Mutating an antibody against a Chloroflexota response regulator

The site on this response regulator from Chloroflexota poses a problem of mixed chemistry. Leucine, isoleucine and methionine side chains lie among lysine, arginine and glutamate, across helices, strands and a connecting loop. A binder has to cover the nonpolar surface without leaving charged or polar groups stranded away from water.

Target sequence: MADAIMIVDDDRDFRTTLHEISQDEGWGVVSTEDGYQAIQLASMSPFDLVFMDIRMPGIDGVETFLKIKETLPECMVVMMTGHADQSLIKKALREGAITCLRKPVSIEQVLEIASKALPQR

Starting antibody Fv: VH: EVQLQQSGPELVRPGASMKISCKASGYDFPFFFMNWVKQSHGKNLEWIGLIHVNNSLKSYNQKFKGKATLTVDKSSSTAYMELLSLTSEDSAVYYCARFHQFSDDDDSDDYWGQGTTLTVSS VL: QAVVTQESALTTSPGETVTLTCRSSTGTVTDGNDVNWVQEKPDHLFTGLIGGTSERLPGVPARFSGSLIGDKAALTITGAQTEDEAIYFCALMPLLDTVFGGGTKLTVL

The predicted pose of the binder on its target:
Amino acid sequence: MADAIMIVDDDRDFRTTLHEISQDEGWGVVSTEDGYQAIQLASMSPFDLVFMDIRMPGIDGVETFLKIKETLPECMVVMMTGHADQSLIKKALREGAITCLRKPVSIEQVLEIASKALPQR
Amino acid sequence: EVQLQQSGPELVRPGASMKISCKASGYDFPFFFMNWVKQSHGKNLEWIGLIHVNNSLKSYNQKFKGKATLTVDKSSSTAYMELLSLTSEDSAVYYCARFHQFSDDDDSDDYWGQGTTLTVSS
Amino acid sequence: QAVVTQESALTTSPGETVTLTCRSSTGTVTDGNDVNWVQEKPDHLFTGLIGGTSERLPGVPARFSGSLIGDKAALTITGAQTEDEAIYFCALMPLLDTVFGGGTKLTVL
């Protein structure tokens, strides 16, 4: 039983740490740096929870979320944002993102959301 | 205009269970958390928990785990809180509320239901 | 687990500036979206005043402001009016959680 989490963020240390903790919790984690690749991954495998950088080169996190929702309408998305992204934050929330976390995102924040978002039996 | 309409007051016997409804209207359902709050003795507020209307993500105050169960019916825009194994200590006014969740400039606001009075008597 | 502490009661006069505080047992109150302020008037009438620690909600008079002062959150009423007599709650809002303070009864004489 492995719940599927996708991380869309280019911070290698964050991804490495999350993979280690996710193994201890029994979660499956896939990560990518790229919104287009995130869309492709979502079309190939189900994911229950996505942590998404709101601002990325090429395609922003909100547009990426909208595309993922077309194939995974039940997927829960949490945005990760820097400063001054108010219009993207509003759009993300109106489109159904659970919440937005201000970067730097701590591992404790990820664990808190995942423990409540993923099935526990 | 945003409105949270709660079910009416209840008088129940100890040991029973009861469910309070909260019907939401006037905003783009279902992309916000619904919160539930207990007010004891007309004064103290205690947060019971929250539920995300669209995906049913839940978080409870530890004090109310096992006492309260939160659900939503997306098709009727209605949130529910069920209280179990009632005692006189559960007599209170209960509110649903949508709190301000994020800093922004639009017309997002706090919205509170009118409250549901629960009296548990022997 | 956090306990949120407010003054139990404060008295002020019309035209005066009064500051209500909100302190957490777990340490310093942080900035961002961590603190909301709500006014309760008779018959369970709740009105949100401040969200995100300092953002005045729609329709709230300009005399209300929210801030951080030292290790506490604060609600300041600049030029208090008699209709400001009410109970004021702060709520600390950590991730997927909310903790209310005990409320401050403000009397305006």

All structures here are computer models, and the effects on binding are predicted from them rather than measured. Antibody residues carry the prefix HC (heavy chain) or LC (light chain) and are numbered sequentially along each chain. Residues without a prefix belong to the target. Each step is compared with the parent, the best design up to that point.

At the outset, HC F31 lies against R94, E95 and G96, while HC F33, HC H52 and HC L57 gather around I98. LC L95 and LC L96 rest on the helix bearing I113 and K116.

Step 1. HC F102G removes a CDR-H3 ring that packs against L93 and T99. The predicted annotation is affinity-neutral, or close to it, and the parent stays. HC G102 only grazes L93. The ring apparently contributes little overall in this design, a reminder that a visible contact need not be a valuable one.

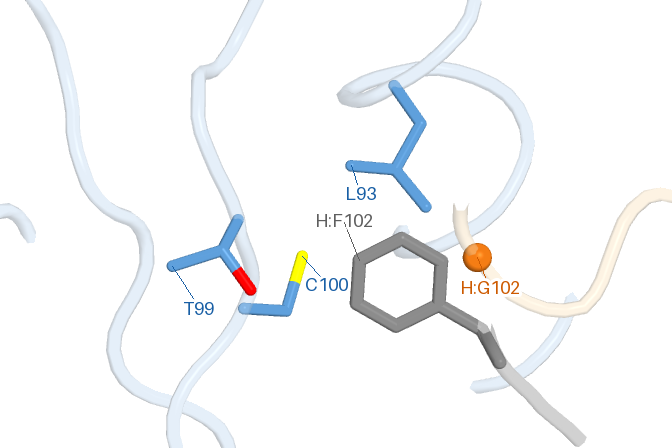
HC F102G beside target L93, T99 and C100, with the old side chain in gray, the new one in orange and target residues in blue. Each close-up shows one of several predicted models, with close polar atoms joined by dashes; the description keeps to bonds found in a majority of the models.

Step 2. HC F33Y adds a hydroxyl to a CDR-H1 ring that rests on I98. With this mutation, the antibody is predicted to bind more avidly, and it becomes the parent. HC Y33 hydrogen-bonds to the backbone of I98. Nearby contacts shift, with LC L96 trading I113 for I98 and LC L95 reaching T99. The gain probably comes from giving a target backbone group a polar partner while keeping an aromatic ring in place.

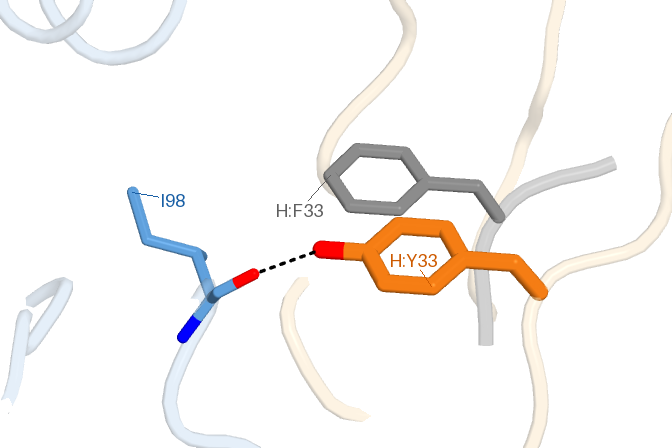
HC F33Y beside target I98.

Step 3. HC D104F and HC D109E change two CDR-H3 aspartates, neither in steady contact with the target. For this binder, the pair is predicted to help binding, and both are carried forward. HC F104 packs against T81, I89, C100 and R102, and its backbone hydrogen-bonds to Q86. HC E109 makes no lasting contact. Burial of the new ring is the likelier cause, although neither mutation is tested alone.

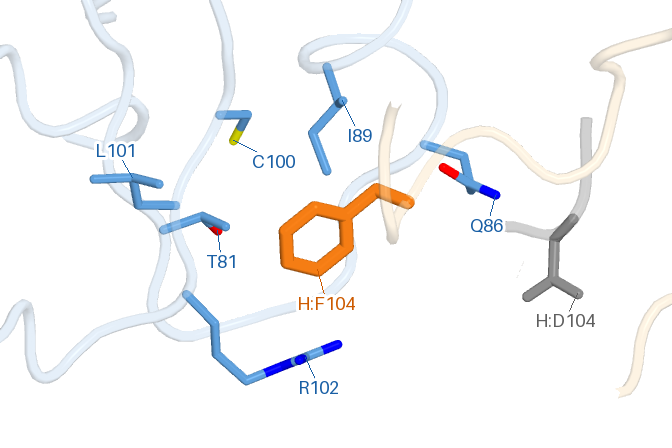
HC D104F, with the old binder laid onto the new pose, among target T81, Q86, I89, C100, L101 and R102.

Step 4. HC D105L replaces an aspartate with no stable contact, and HC D106E lengthens one that just brushes Q86. If both are made, the antibody is expected to bind worse, so the parent is kept. HC L105 packs against Q86 and I89, and HC E106 meets Q86 through packing and a backbone hydrogen bond. Meanwhile HC F104 leaves T81 and HC F31 leaves R94. The new contacts may not repay the disturbance of existing ones.

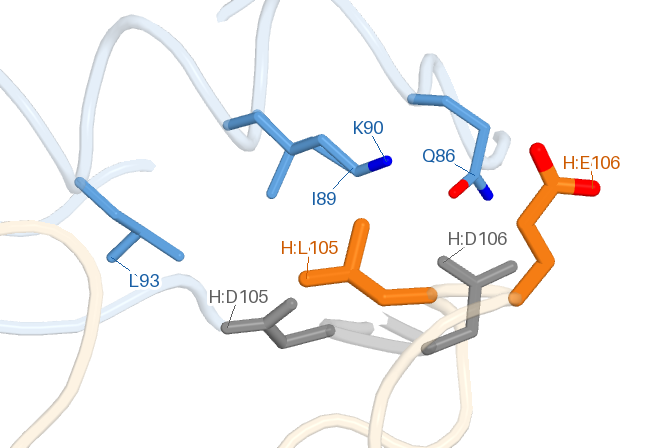
HC D105L and HC D106E near target Q86, I89, K90 and L93.

Step 5. HC Q101G removes a CDR-H3 side chain that has no steady hold on the target. The computed annotation is affinity-reducing, and the mutation is dropped. The glycine makes no steady contact either, but HC D107 loses its packing against K90. Glycine allows more backbone conformations, so it may loosen the loop that presents the contacting residues.

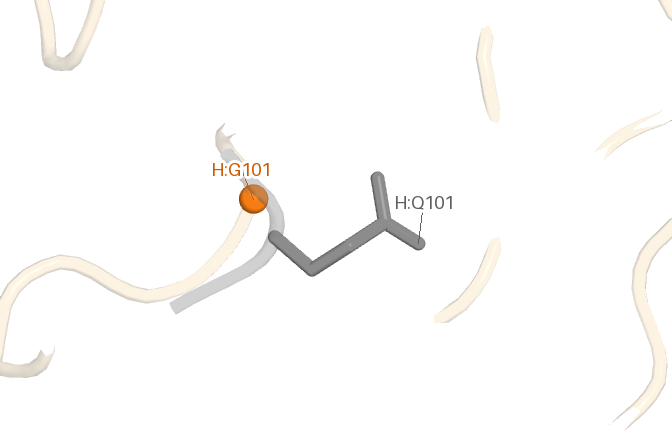
HC Q101G, with no target residue close enough to be drawn.

Step 6. HC F102L shrinks the side chain lying against L93 and T99. LC L96K puts a positive charge in place of a leucine that packs against K116 and hydrogen-bonds to it through the backbone. With both, the antibody is predicted to bind far less avidly, and the parent stands. The model finds no reliable bound arrangement, so there are no new contacts to read. Since HC position 102 tolerated glycine earlier, repulsion between LC K96 and K116 is a plausible cause, but the two mutations are not separated.

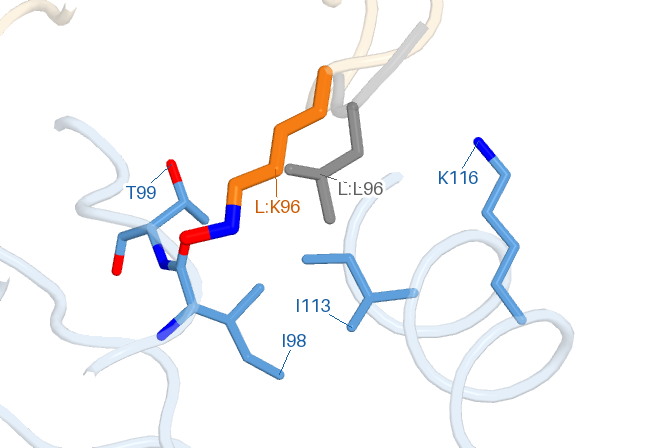
LC L96K near target I98, T99, I113 and K116.

Step 7. HC F29S swaps a CDR-H1 ring with no consistent target contact for a small polar group. For this binder, it is predicted to hinder binding and is not kept. The serine also stays off the target, while HC F31 loses R94, HC N55 loses I98 and HC D107 stops packing against K90. A phenylalanine here commonly points into the antibody core, so its removal may leave the loops less well supported.

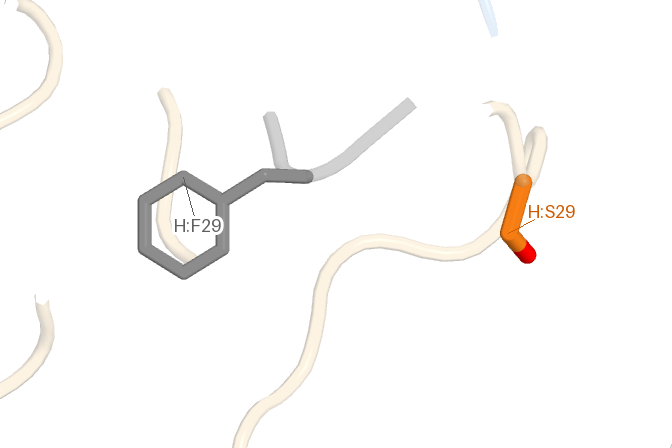
HC F29S, with the old binder laid onto the new pose and no target residue near enough to be drawn.

Step 8. HC D107W replaces a CDR-H3 aspartate that packs against K90 and forms a salt bridge with it. If it is made, the antibody is expected to bind better, and this design becomes the parent. HC W107 lies against L93 and R94. HC F104 gives up T81 but gains Q86, K90 and L93, and in the new parent HC D105 supplies the salt bridge to K90. The broad indole probably suits the leucine and the long arginine side chain, adding buried surface while the lysine keeps a partner.

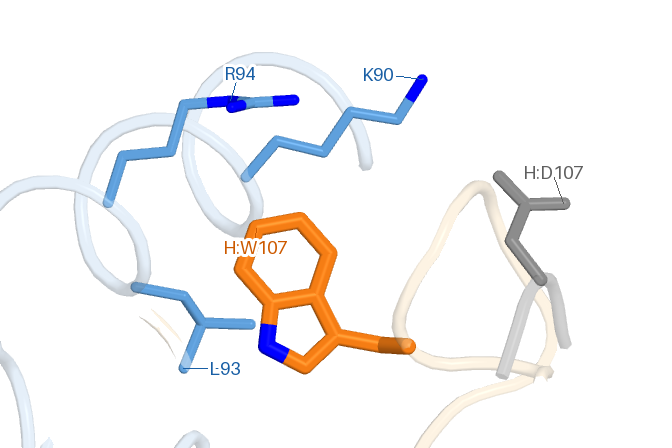
HC D107W, with the old binder laid onto the new pose, beside target K90, L93 and R94.

Step 9. HC D105L, this time alone, replaces the aspartate that now packs against K90 and pairs with its charge. The predicted annotation is affinity-reducing, and the parent is unchanged. HC L105 settles on Q86 and I89, while HC F104 loses Q86, K90 and L93. Besides removing the salt bridge, the leucine may compete with the neighboring ring for the same helix surface.

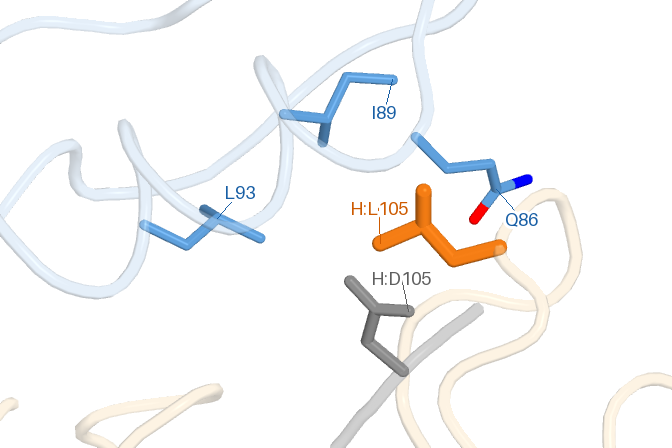
HC D105L, with the old binder laid onto the new pose, near target Q86, I89 and L93.

Step 10. HC F29S again removes the ring that has no steady target contact, and HC K58T shortens a CDR-H2 lysine that only skims K116. Together, they are predicted to make binding far less avid, and neither is retained. HC S29 grazes R94 and HC T58 grazes K116. Farther away, HC F104 loses L93 and HC D105 parts from K90. Weakened loop support would fit step 7, but the share due to HC K58T is unknown.

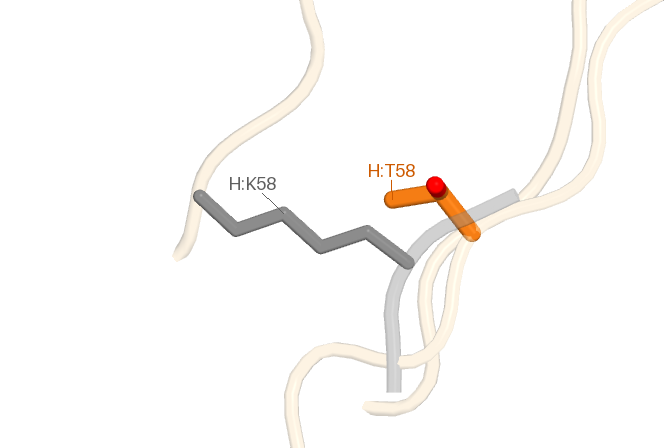
HC K58T, with no target residue within drawing range.

Step 11. HC P30T changes a CDR-H1 proline with no stable target contact, and HC W107D removes the indole from L93 and R94. For this binder, the pair is predicted to hinder binding greatly, so the parent remains. HC T30 makes no steady contact, and HC D107 resumes its salt bridge with K90. Undoing step 8 probably explains part of the loss, and giving up proline's rigidity may add to it.

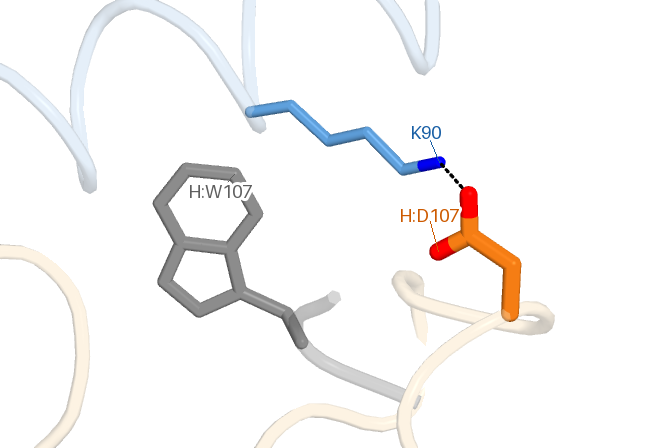
HC W107D, with the old binder laid onto the new pose, beside target K90.

Step 12. HC D105L removes the charged partner of K90, while HC W107D takes away the ring covering L93 and R94. If both are made, the antibody is expected to bind far worse, and the pair is discarded. HC L105 packs against Q86, I89 and K90, and HC F104 again loses Q86, K90 and L93. Salt bridges form from HC D107 to K90 and from HC D28 to R94, but they apparently cannot replace the lost aromatic packing.

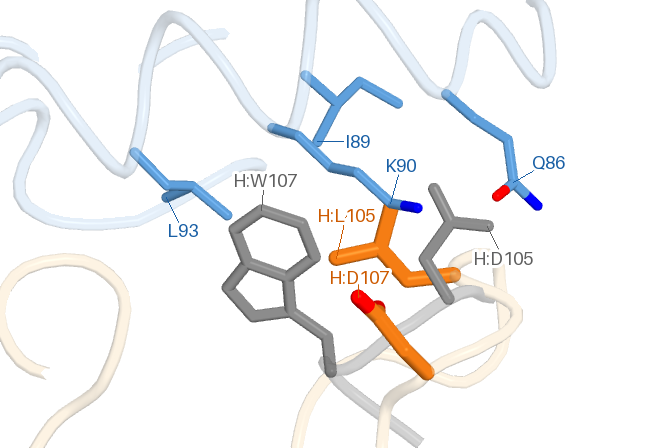
HC D105L and HC W107D, with the old binder laid onto the new pose, near target Q86, I89, K90 and L93.

Step 13. HC D106E adds a methylene to an aspartate that has no lasting target contact in this parent. The computed annotation is strongly affinity-reducing, and the aspartate stays. HC E106 packs against Q86, while HC F104 loses Q86, K90 and L93 and picks up R102. The charge is unchanged, so the longer side chain probably acts by shifting the loop and unseating the ring.

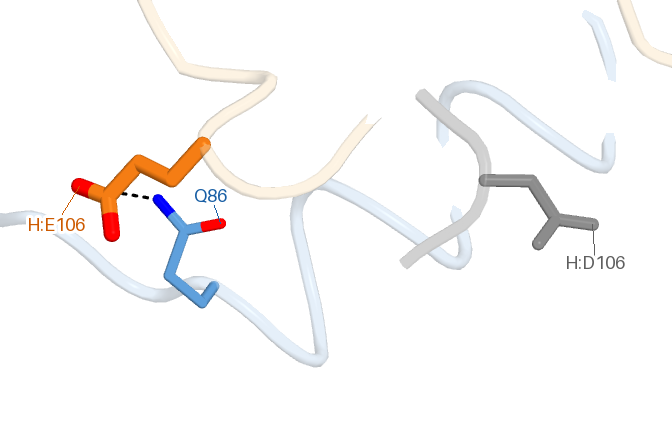
HC D106E, with the old binder laid onto the new pose, beside target Q86.

Step 14. HC Y33D replaces the tyrosine that hydrogen-bonds to the I98 backbone, and HC D105S replaces the aspartate paired with K90. With these mutations, the antibody is predicted to bind far less avidly, and the parent is retained. Neither new residue holds a steady contact, and HC F104 loses K90 and L93. Both side chains seem too short or chemically unsuited to take over the old interactions, though their separate costs are unknown.

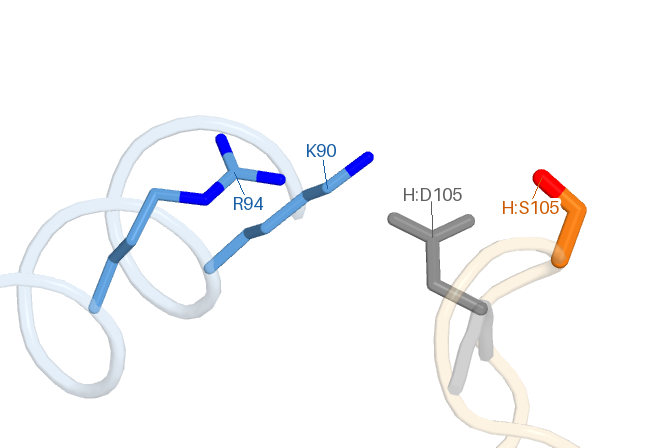
HC D105S near target K90 and R94.

The best design overall is the one from step 8, carrying HC F33Y, HC D104F, HC D107W and HC D109E. It is predicted to bind far better than the starting antibody, and its interface is modelled with confidence.

Final antibody Fv: VH: EVQLQQSGPELVRPGASMKISCKASGYDFPFFYMNWVKQSHGKNLEWIGLIHVNNSLKSYNQKFKGKATLTVDKSSSTAYMELLSLTSEDSAVYYCARFHQFSFDDWSEDYWGQGTTLTVSS VL: QAVVTQESALTTSPGETVTLTCRSSTGTVTDGNDVNWVQEKPDHLFTGLIGGTSERLPGVPARFSGSLIGDKAALTITGAQTEDEAIYFCALMPLLDTVFGGGTKLTVL

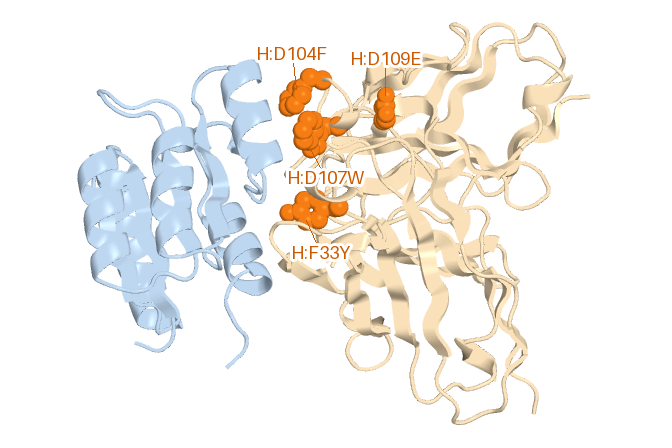
The whole final complex, with the target in pale blue, the antibody in pale orange and the side chains that differ from the start as orange spheres.

For this target, the predictions favor aromatic cover on the helix running from Q86 to R94. HC F104 lies across Q86, I89, K90 and L93, HC W107 covers L93 and R94, and HC D105 between them offers K90 a negative charge. They also favor tyrosine at HC position 33, where a hydroxyl can reach the I98 backbone.

Other contacts complete the modelled interface, although none is tested alone. HC F31 rests on R94, HC N55 hydrogen-bonds to the G96 backbone, and HC L57 covers M76, I98 and A117. LC L95 and LC L96 pack along the helix bearing K116, which pairs with LC D97. The ring at HC position 102 touches L93 but appeared dispensable in the starting design.

The predictions argue against leucine at HC position 105, glutamate at HC position 106 and, less certainly, a positive charge facing K116. They also favor keeping HC F29 and HC Q101, which make no steady target contact but may hold the loops in shape.